# Minibinder design review: Roadblock/LAMTOR2 domain-containing protein

The target is a Roadblock/LAMTOR2 domain-containing protein from Verrucomicrobiae.

Target sequence: MNPQILSSSLAALRHTGSVFGVLLTKGREVLHQDTALPDDRLAELVANLDDIAYYFEQEKRRPDQISFGYDGGNLLLFLRGDLRLLLLHHQVDEVDDLAAAATGFLKDHAMSALVEQWALERSSA

Starting binder sequence: MRVYPGVYLERIEGNRVEFSDKKGRPLYAEASNNIPIRPSDAELIRRLARTLYLVFIAPEEEN

Backbone model:
Amino acid sequence: MNPQILSSSLAALRHTGSVFGVLLTKGREVLHQDTALPDDRLAELVANLDDIAYYFEQEKRRPDQISFGYDGGNLLLFLRGDLRLLLLHHQVDEVDDLAAAATGFLKDHAMSALVEQWALERSSA
Amino acid sequence: MRVYPGVYLERIEGNRVEFSDKKGRPLYAEASNNIPIRPSDAELIRRLARTLYLVFIAPEEEN
């Protein structure tokens, strides 16, 4: 499997609309980060994401996405299986367009052998 | 010395949760699939909303 194919798809997502940051995780494992976070801040965030996803899975009420609106910016979180994709973006009017792009990305890659192999190699410590 | 900034639950309206920070500034979260948000869901979303805000939006915010 070529991780560069996954990185190219994430780069396309990064250039969609006003996106200025991308985080992709599988469970608590970071597969890709295009943010400026120190490792300890990232680990806290990823743990919180995983806890919330686990809660919703236990209740069988998982939303596909949660959008967050703040005065200084916006975030869009996608949940598909054990993958979590977070997009940082500036323009709240883009949510539908970003959701379409991210859903396409996740459908293309969530069950792909590339993503499973890449995640397995990173989790084999 | 960092002070733990507050994000307070204000309202749950169907699939939307409205919060405020300590200064009264509004924040919100909105779930897809029109899934009704329960109070226990809203608390977990509040914790996440707070973490995302401090990590990405206002890392120097103290309250």

All structures and outcomes described here are predictions from a structural model, unverified by experiment.

Mutant 1. The binder changes are P to N at position 26 and E to Y at position 30. Predicted affinity is lower than that of the parent, the best design so far. Y30 keeps the backbone hydrogen bond to target S67 and adds nothing through its ring. N26 loses proline's marginal contact with target D71, and binder L44 leaves target I52. These small differences do not clearly explain the drop.

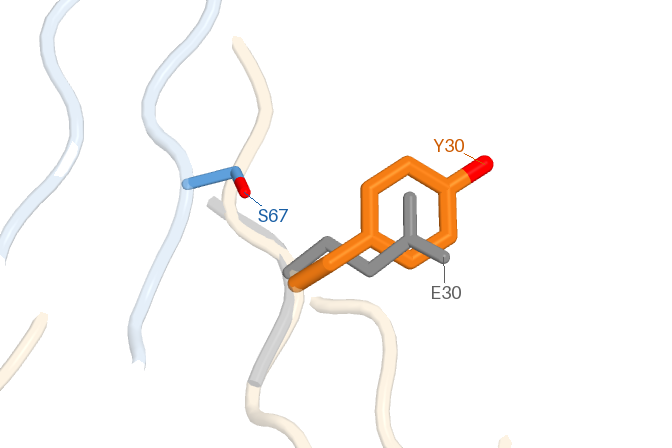
E to Y at position 30 beside target S67, with the old side chain gray, the new one orange and target residues blue. In every panel, a dashed line is a polar contact in that particular model; the description keeps to bonds found in a majority of the models.

Mutant 2. The changes are P to W at position 36 and L to Y at position 48. Against the parent, the pair likely loses on binding. L48, on the binder's helix, lies against target L49, I52 and F68. Tyrosine keeps I52 but trades the other two for target N48 and a hydrogen bond to D51, while neighboring binder residues also shed hydrophobic contacts. The new polar bonds, including one from the W36 backbone to target R61, seem not to repay that loss.

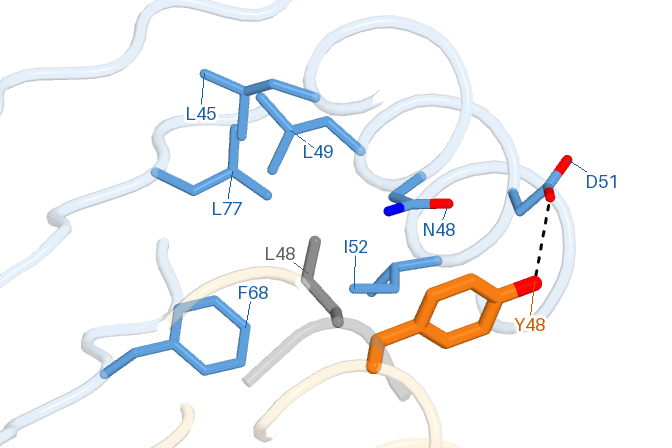
L to Y at position 48, with target residues including L49, D51, I52 and F68.

Mutant 3. With L to K at position 27 and L to E at position 48, modelled affinity decreases sharply. K27 stays against target Y70 and gains a salt bridge to D71. E48 hydrogen-bonds to target N48, but gives up L49 and F68 and brings its negative charge near D51. Both replacements of binder L48 abandon the same hydrophobic partners, which suggests that leucine suits the site, though neither is tested alone.

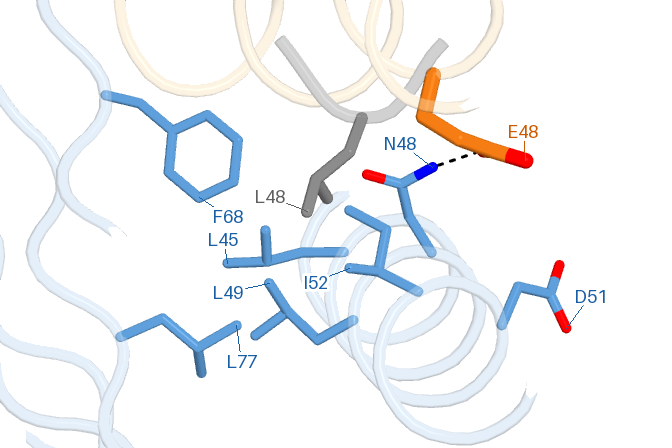
L to E at position 48, with target residues including N48, L49, D51 and F68.

Mutant 4. Following P to R at position 26 and Y to F at position 28, the binder is expected to hold the target about as tightly as the parent does. F28 preserves the backbone hydrogen bond and side-chain contact with target G69 and also reaches V92. R26 only grazes the target, and a few contacts fade elsewhere. The tyrosine hydroxyl appears dispensable.

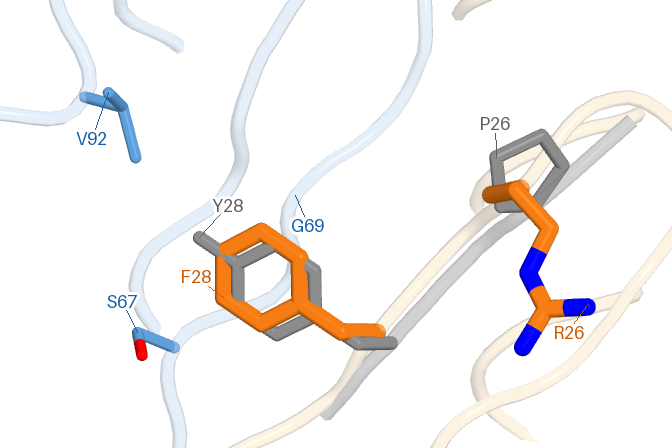
Y to F at position 28 and P to R at position 26, with target S67, G69 and V92.

Mutant 5. The changes are R to V at position 38 and S to E at position 40. Predicted affinity is about the same as the parent's. V38 forfeits a salt bridge to target E59 but also removes a positive charge from beside target R61, so the effects may cancel. Hydrogen bonds from binder positions 40 and 41 to target Y55 disappear at no evident net cost.

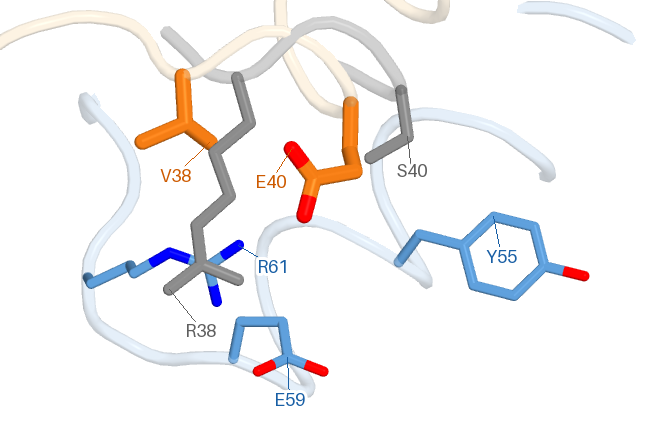
R to V at position 38 and S to E at position 40, with target Y55, E59 and R61.

Mutant 6. Against the parent, Y to Q at position 28 with S to Y at position 40 likely ties on binding. Q28 loses the ring's contact with target G69 but retains the backbone hydrogen bond, so the strand pairing survives without an aromatic here. Y40 rests against target Y55 where serine made a hydrogen bond.

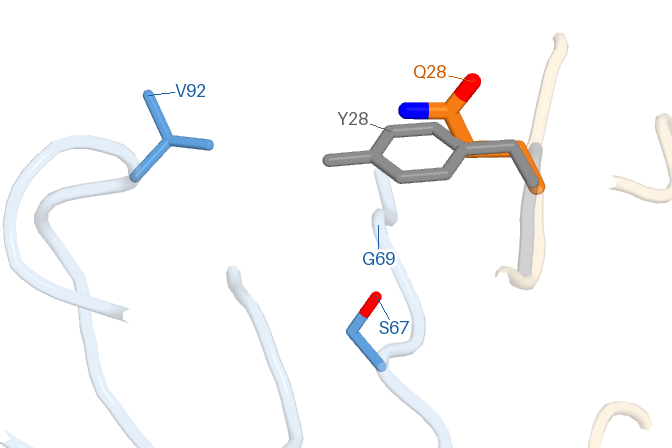
Y to Q at position 28, with target S67, G69 and V92.

Mutant 7. With A to N at position 29 and R to D at position 47, predicted affinity falls steeply. The model finds no reliable bound arrangement, so there are no new contacts to read. In the parent, A29 sits against target F68, while R47 only brushes target N48. A larger, polar side chain may fit poorly against F68, but either change could be responsible.

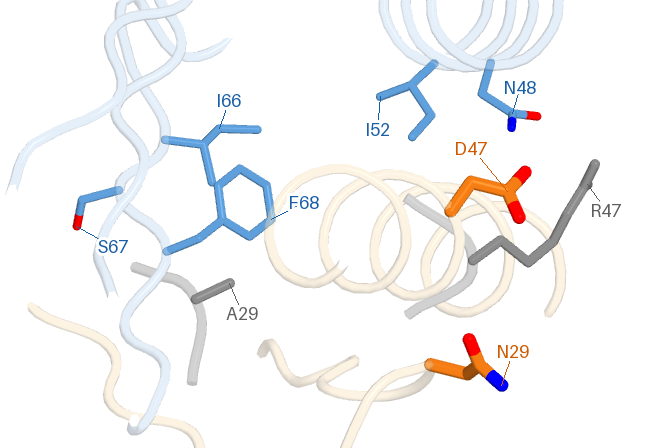
A to N at position 29 and R to D at position 47, laid onto the parent's pose, with target residues including N48 and F68.

Mutant 8. Following A to V at position 31 and R to K at position 38, the binder should, by the model, bind about as tightly as the parent. V31 adds target I66 to alanine's contact with P63, without an evident benefit. K38 reproduces both the salt bridge to target E59 and the unfavorable proximity to R61.

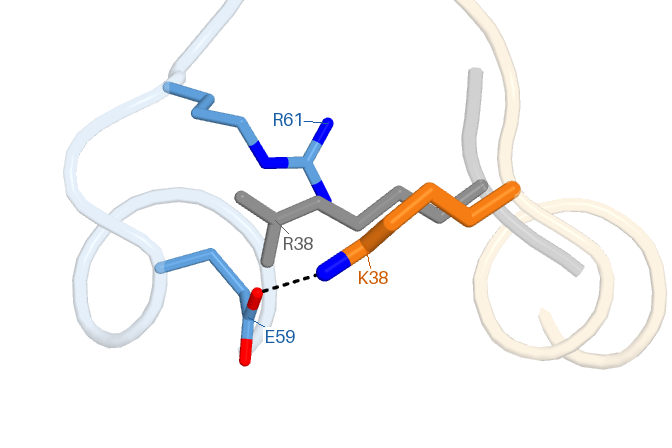
R to K at position 38, with target E59 and R61.

Mutant 9. The changes are M to S at position 1 and Y to W at position 28. Predicted affinity is higher than the parent's. W28 keeps the backbone hydrogen bond to target G69 and spreads across S67, F68, G69 and V92. Glycine has no side chain, which plausibly leaves room for the broad indole to cover more of the strand than tyrosine, phenylalanine or glutamine does. Position 1 makes no lasting contact either way, so tryptophan is the likelier cause, though it is not isolated. Both changes carry forward into the new parent.

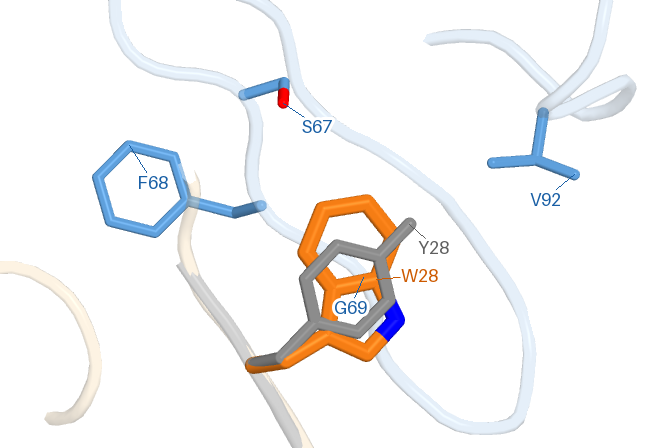
Y to W at position 28, with target S67, F68, G69 and V92.

Mutant 10. Against the new parent, Y to D at position 4 with P to D at position 59 likely wins on binding. Both positions lie in binder loops and have no persistent target contact before or after. Elsewhere, binder N33 loses a hydrogen bond to target D64. The contacts do not explain the gain, which might reflect overall charge or loop conformation. Both changes join the parent.

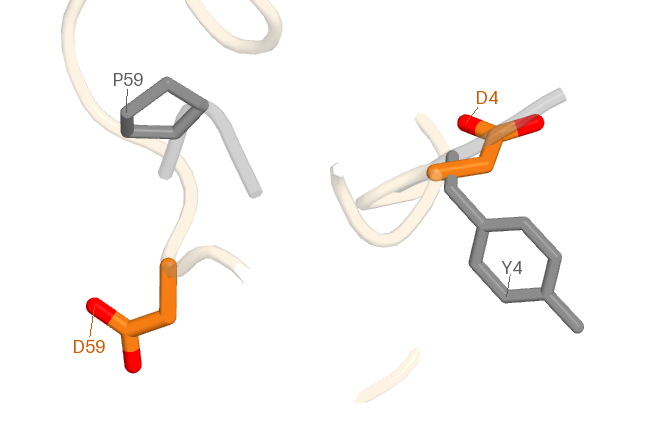
Y to D at position 4 and P to D at position 59, with the old binder laid onto the new pose and no target residue close enough to draw.

Mutant 11. With P to A at position 26 and R to L at position 47, computed affinity decreases. Position 26 stays clear of the target, and L47 skims target I52 just as arginine does. With the contacts essentially unchanged, the cause may lie within the binder, for example in the loss of proline's rigidity.

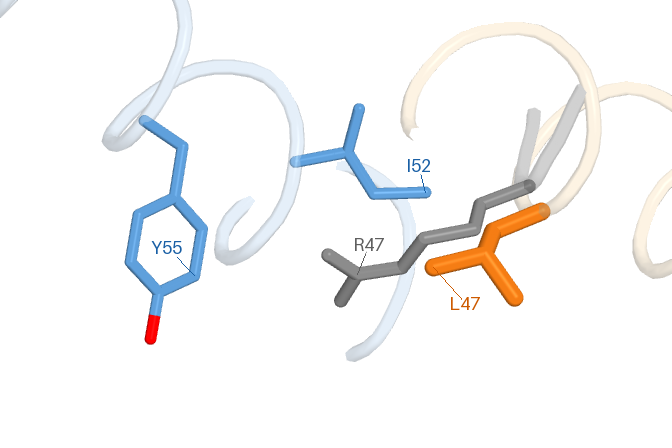
R to L at position 47, with target I52 and Y55.

Mutant 12. Following R to E at position 38 and R to A at position 47, the binder is predicted to bind far less tightly than the parent. Glutamate might seem a natural partner for target R61, but it forms no salt bridge and hardly reaches it. Binder I35 and P36 also lose their hold on R61, and A47 makes no stable contact. The loosened loop may contribute, although all three mutants that replace R47 also fare worse.

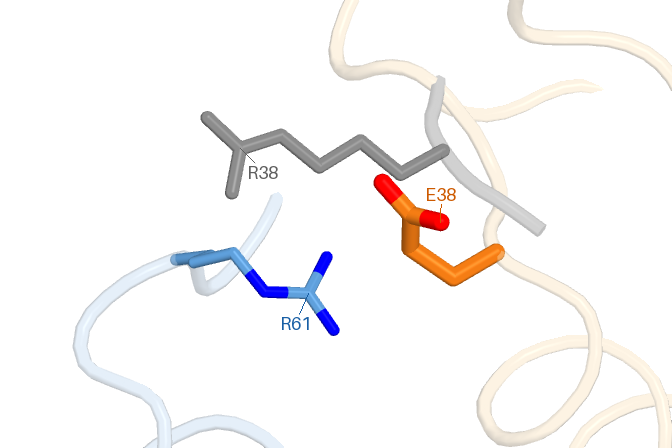
R to E at position 38, with target R61.

Mutant 13. The changes are P to E at position 36 and I to V at position 45. Predicted affinity is lower than the parent's. E36 keeps the backbone hydrogen bond to target R61, V45 still meets target F56, and binder N33 gains hydrogen bonds to target D64. The contacts give no clear reason for the loss; valine may fill the space less well, or the loop may become more flexible.

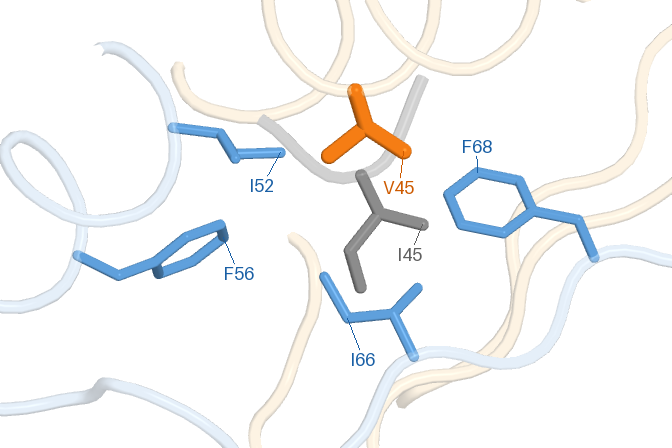
I to V at position 45, with target I52, F56, I66 and F68.

Mutant 14. Against the parent, S to R at position 32 with I to S at position 57 likely loses heavily on binding. R32 stays paired with target Q65 and gains S67, V95 and a salt bridge to D96, but lacks serine's hydrogen bond to the D64 backbone. S57 gives up isoleucine's contacts with target Y70 and L75. Binder A31, A49 and F56 each lose a contact too, and although binder D21 and R25 now hydrogen-bond to Y70, the new polar contacts appear a poor exchange.

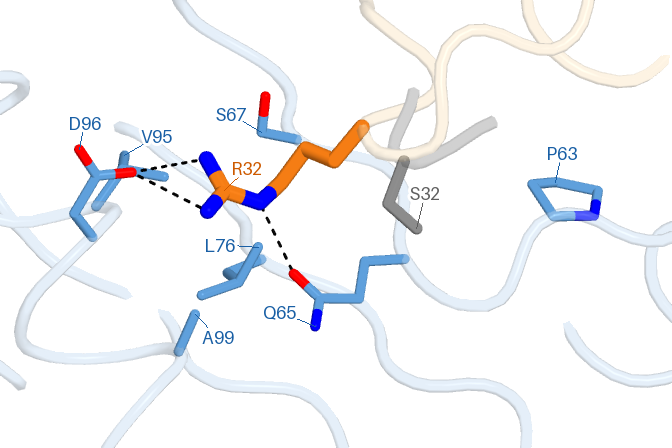
S to R at position 32, with target residues including Q65, S67, V95 and D96.

Mutant 15. With R to P at position 2 and R to S at position 38, modelled affinity is roughly maintained. The changes remove positive charges from near target R41 and R61, respectively, and S38 keeps only a faint contact with R61. Relieving these like-charge pairings brings no apparent net gain.

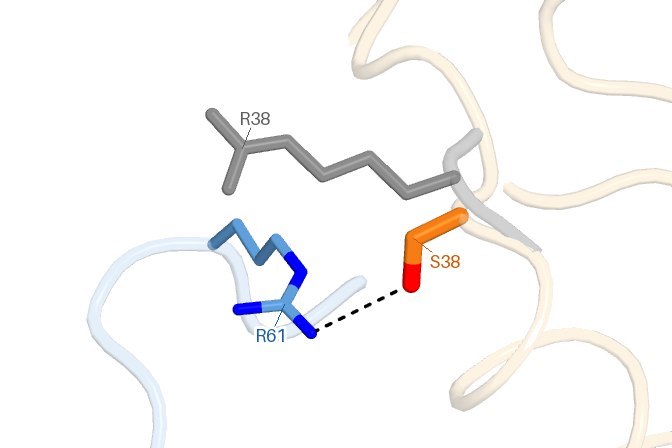
R to S at position 38, with target R61.

Mutant 16. Following A to F at position 31 and R to K at position 38, the binder is expected to bind about as tightly as the parent. F31 extends beyond target P63 to F56 and I66, while K38 sits against target R61 much as arginine does. As with valine, position 31 accepts the extra bulk without a visible reward.

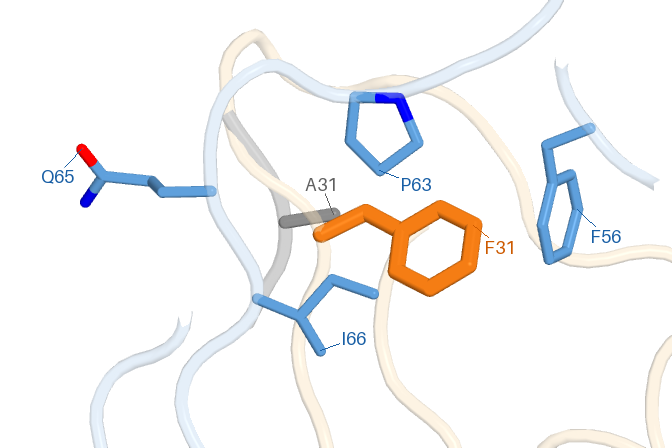
A to F at position 31, with target F56, P63, Q65 and I66.

The best design overall is mutant 10, which carries M to S at position 1, Y to D at position 4, Y to W at position 28 and P to D at position 59. Its predicted binding is far better than the starting design's, and the model is confident of its interface.

Final binder sequence: SRVDPGVYLERIEGNRVEFSDKKGRPLWAEASNNIPIRPSDAELIRRLARTLYLVFIADEEEN

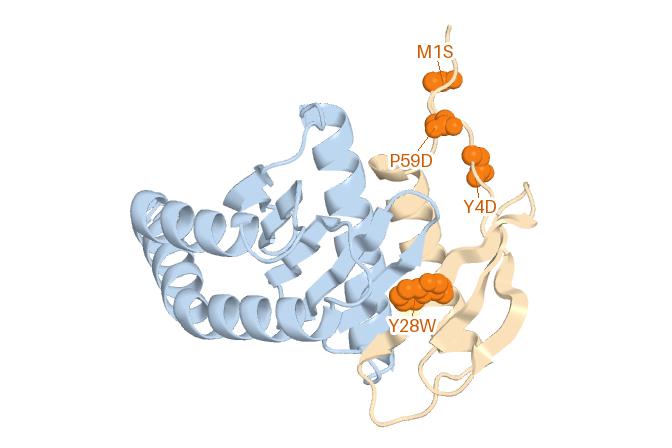
The final complex, with the target pale blue, the binder pale orange and side chains that differ from the start as orange spheres.

The predictions favor a binder that pairs a strand with target Q65 to G69 and lays a hydrophobic helix alongside. On the strand, binder positions 28, 30 and 32 supply backbone hydrogen bonds. Tryptophan is the favored side chain at 28, with alanine retained at 29 against target F68 and serine at 32. Position 31 accepts small or large hydrophobic residues.

On the helix, the predictions favor keeping leucine at 48 against target L49, I52 and F68, and isoleucine at 45 and 57. Binder L52 and F56, never varied, fill the hydrophobic surface around target L75 and L86, while L27 and Y53 meet target Y70. Binder D41 forms a salt bridge with target R61. Nearby, position 38 tolerates valine, lysine or serine, and position 40 is also permissive.

The main thing to avoid is trading hydrophobic contact at 48 or 57 for polar bonds, which accompanies weaker predicted binding even when a salt bridge appears elsewhere. Replacing binder P36 or R47, or placing glutamate at 38, also calls for caution. Every mutant carries two changes, so these single-position preferences remain inferences.